Biochemist: The target is a surface-adhesin E family protein from Psychrobacter, possibly just one domain of it: MKKLAILAVAGLMSVTASAKNWALISQTSKADFYIDLDSIDFSGRYPQAFIKYAYNQVRMPAADGIKFNEAVVLHQFDCKSRPMRLKSLSVLYKLNGVVAYHVSSPDDWIIYYLGTASEDITKFICSY

The starting binder is a nanobody, numbered sequentially along its chain: EVQLVESGGGLVQAGGSLRLSCVASGISEFSDVMAWYRQPPGNERDWVATIHGDSTDYADSVKGRFTVSRDNAKNTLYLQMNSLEPEDTATYYCWDELFWIWGQGTLVTVSS

The two are predicted to dock like this:
């Protein structure tokens, strides 16, 4: 497994934790998907990482008028199940970098389907 | 708030049929990838069917009995459930990959 080599002084790197290392891992006609390479965490039972969904346009307002063009999802992955699966622990919806809406409740597992962004994301992290 | 709203659940006798619907509220279009899941009482949520563009796939337990489809003009996802068995009793949820959202669910009870 290849890891990013990160040289850090704990206090200084904690302050710079807002500097993200986004890598493009999947593209669809409606969104590009990035992983924050610095967020990848294998310490628990299920690996985790932040995934950015960068939408190709501002998405339509909900009934309450919330608009967004980006979502940052904390995904958790089950690399041992067959088929492999992922879920969301939280979602932060943003409009032009400003938080518009936050979902902090974990959801349930999704199995991915062939040829999808969820497949690309899951295979990336589970082969990392 | 973006929402998916399921409907069409209810009580049905074994061998019967139901058609579930999932309608987007606050979304102008569904993603290319949508799915149905179900949660039997006291159990984890299980995959039922996925639609990706024109392609569909099903859990083995429902193949040949359930059909997922959609009407993009109406932003509506459907699940046609035939030859229902008591083991199909569950709350059925729709899910959308693009926005990573779930509906609130619709209860299906199949009596023997």
């Amino acid at each position: 497994m290849k890891k990013l080599a990160i040289l850090a002084v704990a206090g200084l790197m904690s302050v710079t934790a807002s500097a993200k290392n986004w890598a493009l891992i999947s593209q669809t006609s409606k969104a590009d998907f990035y992983i924050d390479l610095d967020s990848i965490d294998f310490s628990g039972r299920y690996p985790q990482a932040f995934i950015k969904y960068a939408y190709n346009q501002v998405r339509m307002p909900a009934a309450d008028g919330i608009k967004f063009n980006e979502a940052v999802v904390l995904h958790q992955f089950d690399c041992k199940s067959r088929p492999m699966r992922l879920k969301s622990l939280s979602v932060l919806y943003k409009l032009n970098g400003v938080v518009a809406y936050h979902v902090s409740s974990p959801d349930d597992w999704i199995i991915y389907y062939l040829g999808t962004a969820s497949e690309d994301i899951t295979k990336f992290i589970c082969s990392y | 708030e973006v929402q998916l709203v399921e409907s069409g659940g209810g009580l049905v006798q074994a061998g019967g049929s139901l058609r579930l619907s999932c309608v987007a509220s606050g979304i102008s279009e569904f993603s290319d990838v949508m799915a149905w899941y179900r949660q039997p009482p006291g159990n984890e949520r299980d995959w039922v069917a996925t639609i990706h563009g024109d392609s569909t796939d099903y859990a083995d337990s429902v193949k040949g009995r359930f059909t997922v489809s959609r009407d993009n003009a109406k932003n509506t996802l459907y699940l046609q459930m035939n030859s229902l068995e008591p083991e199909d009793t569950a709350t059925y949820y729709c899910w959308d990959e693009l926005f990573w959202i779930w509906g609130q669910g619709t209860l299906v009870t199949v009596s023997s």

Where does it sit?

Structural biologist: Every structure and outcome here comes from a prediction model, not from measurement. The nanobody's CDR3 lies on target strands carrying Tyr55, His75 and Leu86 to Ser88. CDR1 meets target Lys30 and Arg59, while CDR2 and the framework cover the target loop from Asp107 to Thr116. Each step is compared with the parent, the best design so far.

Biochemist: Is the variant with histidine 52 to valine predicted to bind less well than the parent?

Structural biologist: No, better. In CDR2, His52 packs against target Tyr113, Gly115 and Thr116. Valine keeps the tyrosine and threonine, and binder Trp100 gains a contact with target Tyr53. A compact, nonpolar side chain may suit this patch better than a polar ring. Val52 is carried forward.

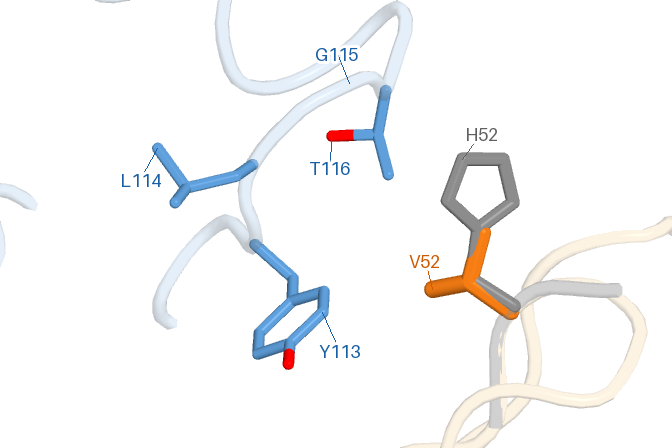
Histidine 52 to valine, old side chain in gray and new in orange, with target Tyr113 to Thr116 in blue. The close-ups each come from a single predicted structure, whose polar contacts are dashed; the text counts only contacts that most of the models share.

Biochemist: If we change serine 28 to threonine and aspartate 57 to alanine, do we lose predicted affinity?

Structural biologist: No, we gain it. Position 28, in CDR1, has no lasting target contact either way. In CDR2, alanine rests on target Tyr113 as aspartate did. Removing a charge beside that ring may help, though the two effects cannot be separated. Both join the parent.

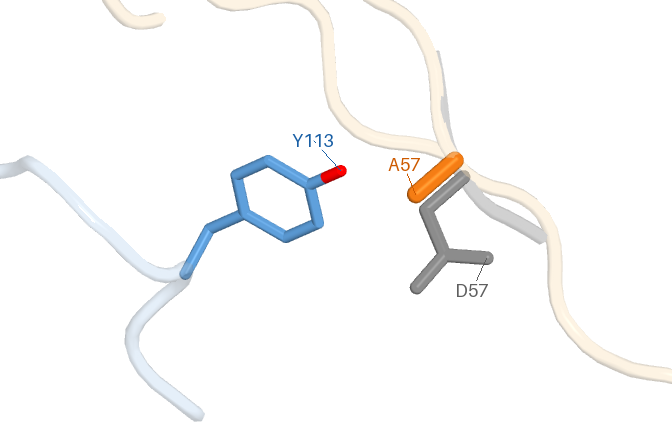
Aspartate 57 to alanine, beside target Tyr113.

Biochemist: Are glutamate 29 to aspartate and leucine 98 to proline bad news for modelled binding?

Structural biologist: Yes, very bad. In the parent, Glu29 of CDR1 forms salt bridges with target Lys30 and Arg59. Leu98 of CDR3 packs against target Lys30 and Tyr55, and its backbone hydrogen-bonds to that tyrosine. The variant cannot be placed reliably. Proline may distort the loop, but this step alone cannot assign blame.

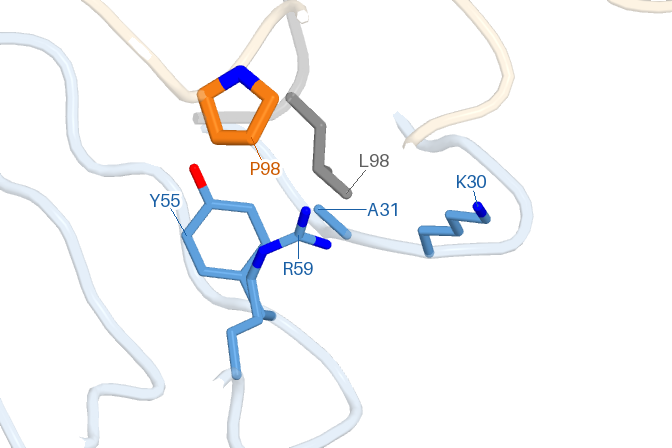
Leucine 98 to proline, with target Lys30, Tyr55 and Arg59.

Biochemist: Briefly, how do aspartate 32 to serine and leucine 98 to isoleucine change predicted binding?

Structural biologist: They erode it severely. Asp32 of CDR1 only grazes target Lys30, and serine makes no stable contact. Isoleucine keeps target Tyr55 but trades Lys30 for Ala31 and Phe33. Binder Phe30 also loses its backbone hydrogen bond to Lys30, and binder Trp102 its packing on target Asp108. The loosened hold around the lysine may be the cost.

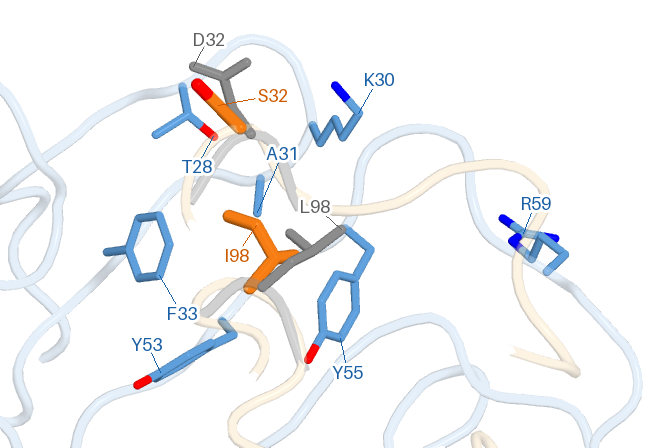
Leucine 98 to isoleucine and aspartate 32 to serine, with target Lys30, Ala31, Phe33 and Tyr55.

Biochemist: With glutamate 29 to tryptophan and leucine 98 to tyrosine, is binding expected to be weaker?

Structural biologist: Yes, far weaker, and no dependable complex emerges. Tryptophan cannot replace the salt bridges to target Lys30 and Arg59, and tyrosine may crowd the leucine's place beside target Tyr55. Either could be responsible.

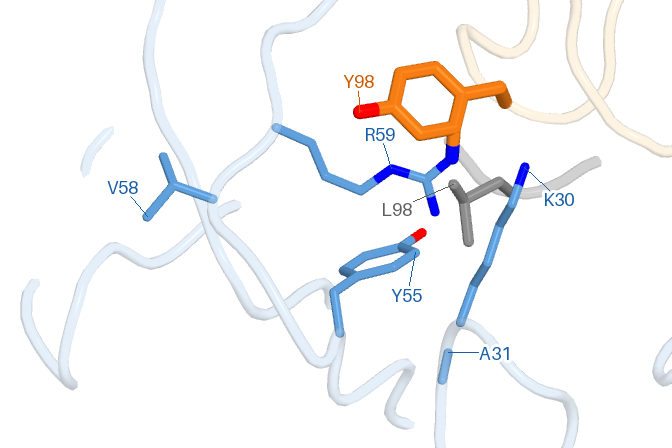
Leucine 98 to tyrosine, with target Lys30, Tyr55 and Arg59.

Biochemist: If we change threonine 50 to serine and isoleucine 101 to arginine, does computed affinity fall?

Structural biologist: Yes, steeply. Thr50 of CDR2 packs against target Tyr113, which serine, a methyl group short, only brushes. Ile101 of CDR3 skims target Tyr93, and arginine skims both Tyr93 and Val103. Lost packing or a charge near nonpolar groups could explain it.

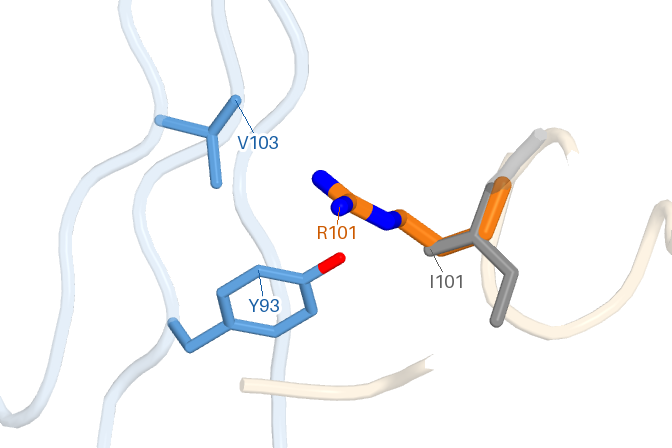
Isoleucine 101 to arginine, near target Tyr93 and Val103.

Biochemist: Do phenylalanine 30 to asparagine and threonine 56 to glutamate spell trouble for predicted binding?

Structural biologist: Yes, serious trouble, which the contacts don't explain. Position 30 in CDR1 keeps its backbone hydrogen bond to target Lys30, and position 56 in CDR2 stays at the fringe of target Tyr113. Perhaps the phenylalanine supports its own loop.

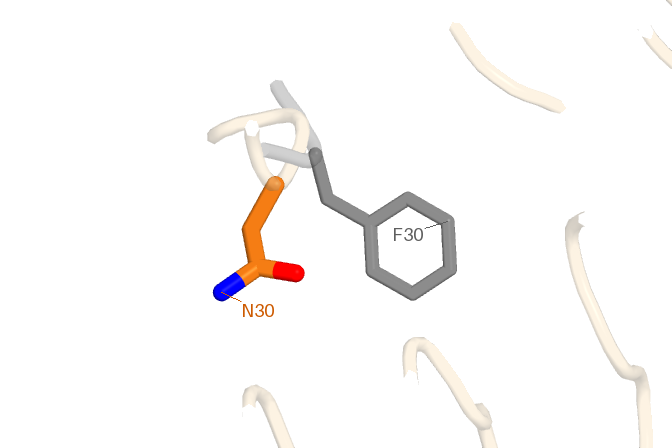
Phenylalanine 30 to asparagine, with no target residue close enough to draw.

Biochemist: What do glutamate 97 to tryptophan and phenylalanine 99 to valine do to modelled binding?

Structural biologist: They undermine it badly. Both lie in CDR3. Glu97 touches target Ala117 and hydrogen-bonds to the side chain and backbone of Ser118. Phe99 packs against target Tyr55, Arg59 and Phe68. The variant has no trustworthy placement, plausibly because a polar anchor and an aromatic one go together.

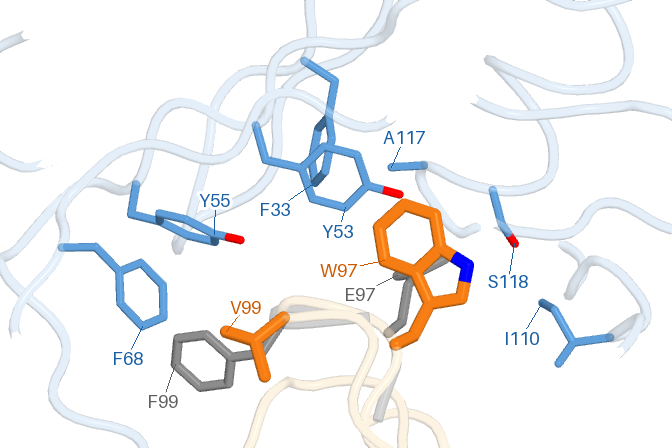
Glutamate 97 to tryptophan and phenylalanine 99 to valine, with target Tyr55, Phe68, Ala117 and Ser118.

Biochemist: Is the variant with valine 33 to leucine and glutamate 97 to valine predicted to bind less well?

Structural biologist: Yes, much less well, again with no reliable placement. Val33 of CDR1 rests on target Thr116, where leucine may be too long. Valine at 97 cannot supply glutamate's side-chain hydrogen bonds to target Ser118. Their shares of the loss are unknown.

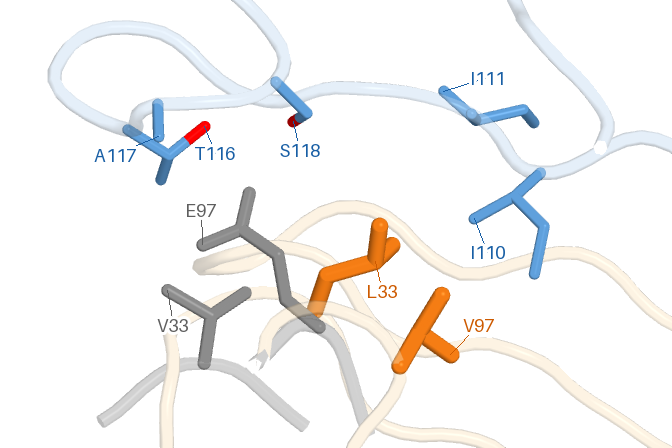
Glutamate 97 to valine and valine 33 to leucine, with target Thr116, Ala117 and Ser118.

Biochemist: If we change only phenylalanine 99 to isoleucine, do we lose predicted affinity?

Structural biologist: Yes, a great deal. The backbone hydrogen bond to target Tyr93 survives, but the packing against target Tyr55, Arg59 and Phe68 goes. Other contacts slip too, including binder Trp100's hydrogen bond to target Asp107. Hydrophobicity alone seems insufficient where a flat ring fits.

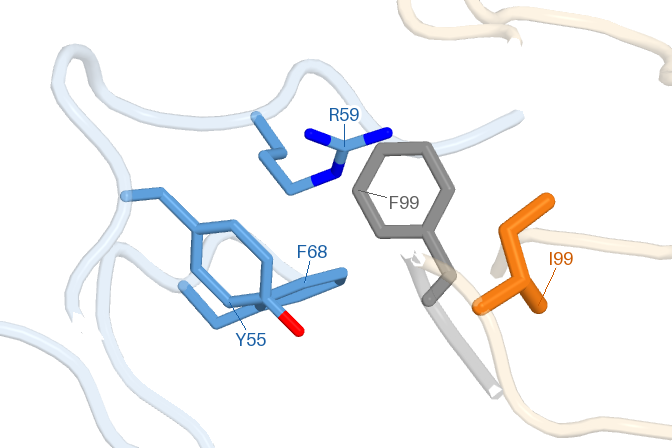
Phenylalanine 99 to isoleucine, with target Tyr55, Arg59 and Phe68.

Biochemist: Is tryptophan 100 to tyrosine bad news for computed binding?

Structural biologist: Yes, very. This CDR3 tryptophan packs against target Tyr53, His75, Leu86, Lys87, Ser88 and Ile110, and hydrogen-bonds to Asp107. Tyrosine keeps the packing on Tyr53, His75 and Ser88 and bonds to the Leu86 backbone instead. The smaller ring apparently cannot span the pocket.

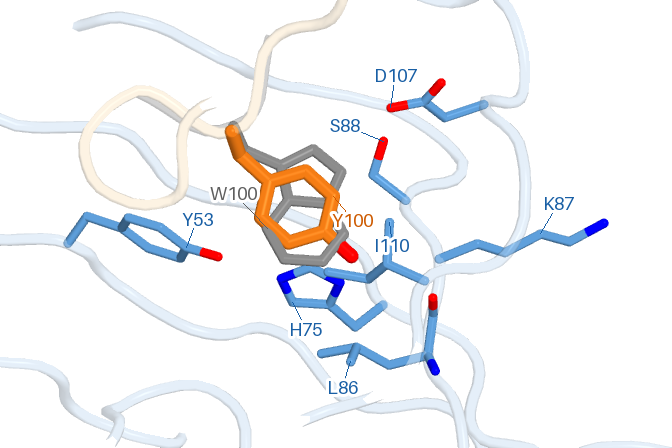
Tryptophan 100 to tyrosine, with target Tyr53, His75, Leu86 to Ser88, Asp107 and Ile110.

Biochemist: How do aspartate 32 to glutamate and tryptophan 100 to glycine affect predicted binding?

Structural biologist: They weaken it drastically, leaving no credible complex. Glutamate keeps the charge of a residue that only grazes target Lys30, whereas glycine would empty the tryptophan's pocket. Given the tyrosine result, glycine is the likelier cause.

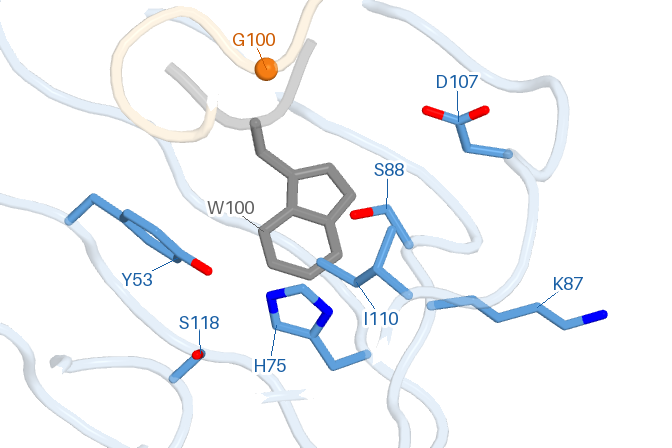
Tryptophan 100 to glycine, with target Tyr53, His75, Asp107 and Ile110.

Biochemist: Is glutamate 29 to aspartate, on its own, expected to bind less well than the parent?

Structural biologist: No, about as well. The shorter acid still packs against target Lys30 and forms salt bridges with it and Arg59. That points to proline 98 as the problem in the earlier pairing. The parent stays unchanged.

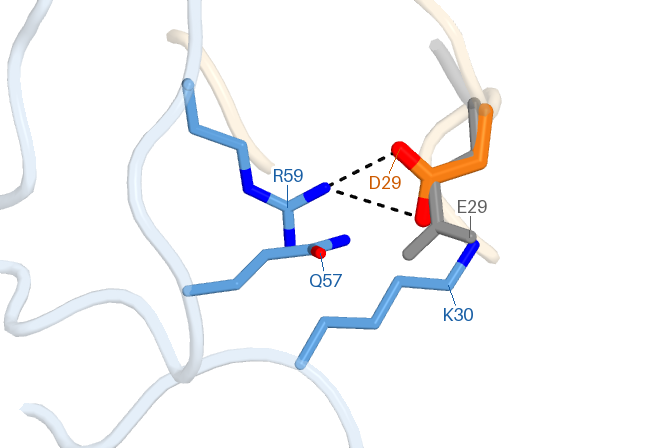
Glutamate 29 to aspartate, with target Lys30, Gln57 and Arg59.

Biochemist: If we combine glutamate 29 to aspartate with isoleucine 101 to valine, does modelled affinity drop?

Structural biologist: No, it rises. Asp29 keeps both salt bridges, while Val101 gives up isoleucine's faint contact with target Tyr93. Since aspartate alone is neutral, the gain probably comes from valine or the combination, though the contacts don't show why. Both are carried forward.

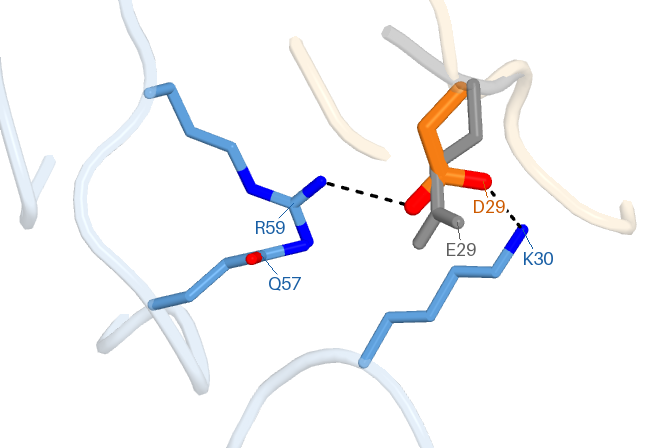
Glutamate 29 to aspartate, beside target Lys30, Gln57 and Arg59.

Biochemist: Are aspartate 29 to asparagine and valine 52 to leucine bad news for predicted binding?

Structural biologist: Yes, binding is predicted to weaken. Uncharged asparagine loses both salt bridges and only brushes target Lys30, Gln57 and Arg59. Leucine keeps target Tyr113 but exchanges Thr116 for Gly115. Either the missing charge or the altered fit could matter.

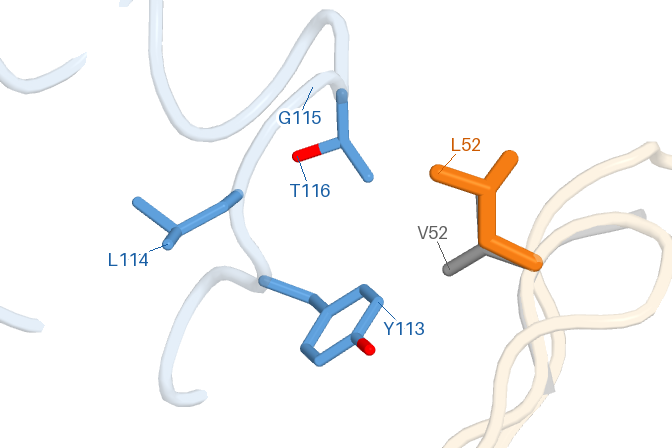
Valine 52 to leucine, with target Tyr113 to Thr116.

Biochemist: How do aspartate 29 to asparagine and phenylalanine 99 to proline change computed binding?

Structural biologist: They erode it greatly. Asparagine replaces the salt bridges with a backbone hydrogen bond to target Arg59. Proline packs on target Phe68 and Tyr93 but leaves Tyr55 and Arg59. Binder Leu98 gains packing yet loses its hydrogen bond to target Tyr55, and binder Glu97 loses one to Ser118, suggesting that CDR3 shifts.

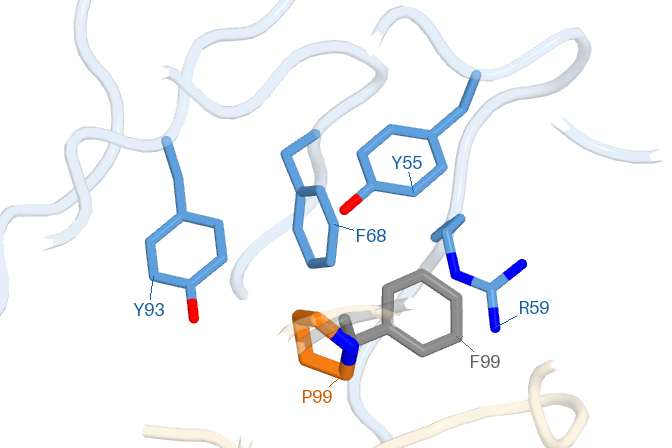
Phenylalanine 99 to proline, with target Tyr55, Arg59, Phe68 and Tyr93.

Biochemist: With glycine 26 to lysine and leucine 98 to phenylalanine, is predicted binding weaker than the parent's?

Structural biologist: Yes, far weaker, with no convincing placement. Gly26 of CDR1 lies at the edge of target Met60, Pro61 and Ala62. Lysine adds bulk and charge there, while phenylalanine may overfill the space beside target Tyr55. Neither effect is isolated.

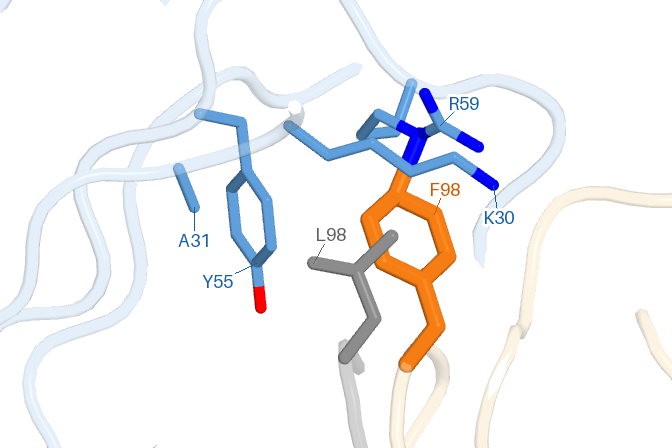
Leucine 98 to phenylalanine, with target Lys30, Tyr55 and Arg59.

Biochemist: If we change glycine 26 to asparagine and valine 52 to threonine, do we lose expected affinity?

Structural biologist: Yes, heavily, despite some new contacts. Asparagine packs against target Pro61 and Ala62, and binder Glu1 gains a hydrogen bond to target Tyr101. Threonine keeps target Tyr113 but loses Thr116. Its hydroxyl may suit that patch poorly, or CDR1 may need glycine's flexibility.

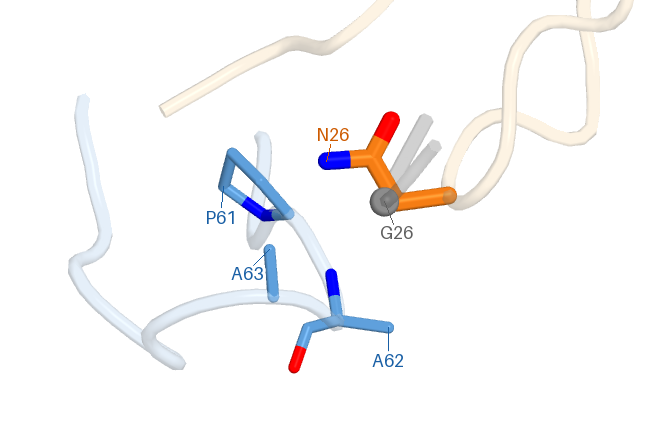
Glycine 26 to asparagine, with target Pro61, Ala62 and Ala63.

Biochemist: Do isoleucine 27 to threonine and phenylalanine 99 to tryptophan harm modelled binding?

Structural biologist: Yes, severely. Position 27, in CDR1, makes no lasting target contact either way. Tryptophan keeps phenylalanine's packing partners but loses the backbone hydrogen bond to target Tyr93. Binder Val2 also stops packing on target Phe68, and binder Asp29 on Lys30. The larger ring may push its neighbours away, though threonine could contribute.

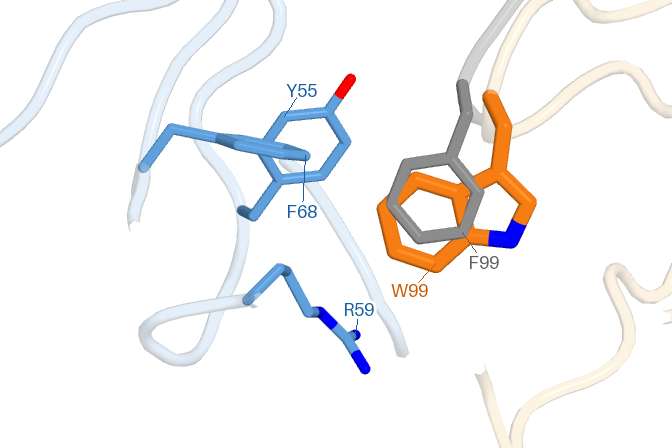
Phenylalanine 99 to tryptophan, with target Tyr55, Arg59 and Phe68.

Biochemist: Which design is best overall?

Structural biologist: The one carrying Thr28, Asp29, Val52, Ala57 and Val101. It is predicted to bind far better than the starting nanobody, with a confidently modelled interface: EVQLVESGGGLVQAGGSLRLSCVASGITDFSDVMAWYRQPPGNERDWVATIVGDSTAYADSVKGRFTVSRDNAKNTLYLQMNSLEPEDTATYYCWDELFWVWGQGTLVTVSS

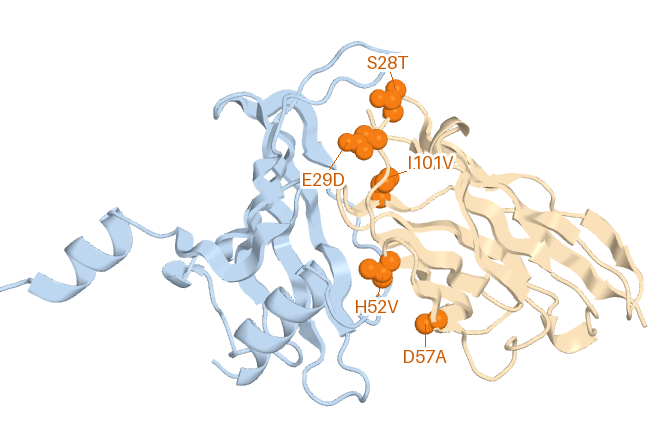
The whole final complex, target in pale blue and binder in pale orange, with side chains that differ from the start as orange spheres.

Biochemist: So what does this target want from a binder?

Structural biologist: The predictions favor an intact CDR3 core. The firmest evidence is for binder Phe99 against target Tyr55, Arg59 and Phe68, and binder Trp100 between target His75 and Ile110, bonded to Asp107. They also favor Leu98 beside target Tyr55 and Glu97 at target Ser118, although those two are only ever changed in pairs.

Around that core, they favor an acid of either length at binder position 29, facing target Lys30 and Arg59, and small nonpolar side chains at 52 and 57 against target Tyr113. Valine is preferred at 101. Framework Tyr37, Arg45, Trp47 and Trp102, untested here, hold the target loop from Asp107 to Ile111.

The predictions argue against resizing the two CDR3 aromatics, putting proline in that loop or removing the charge at 29. They also give reason for caution with Gly26, Phe30 and Thr50, since a substitution can keep or even add contacts while the design fares worse.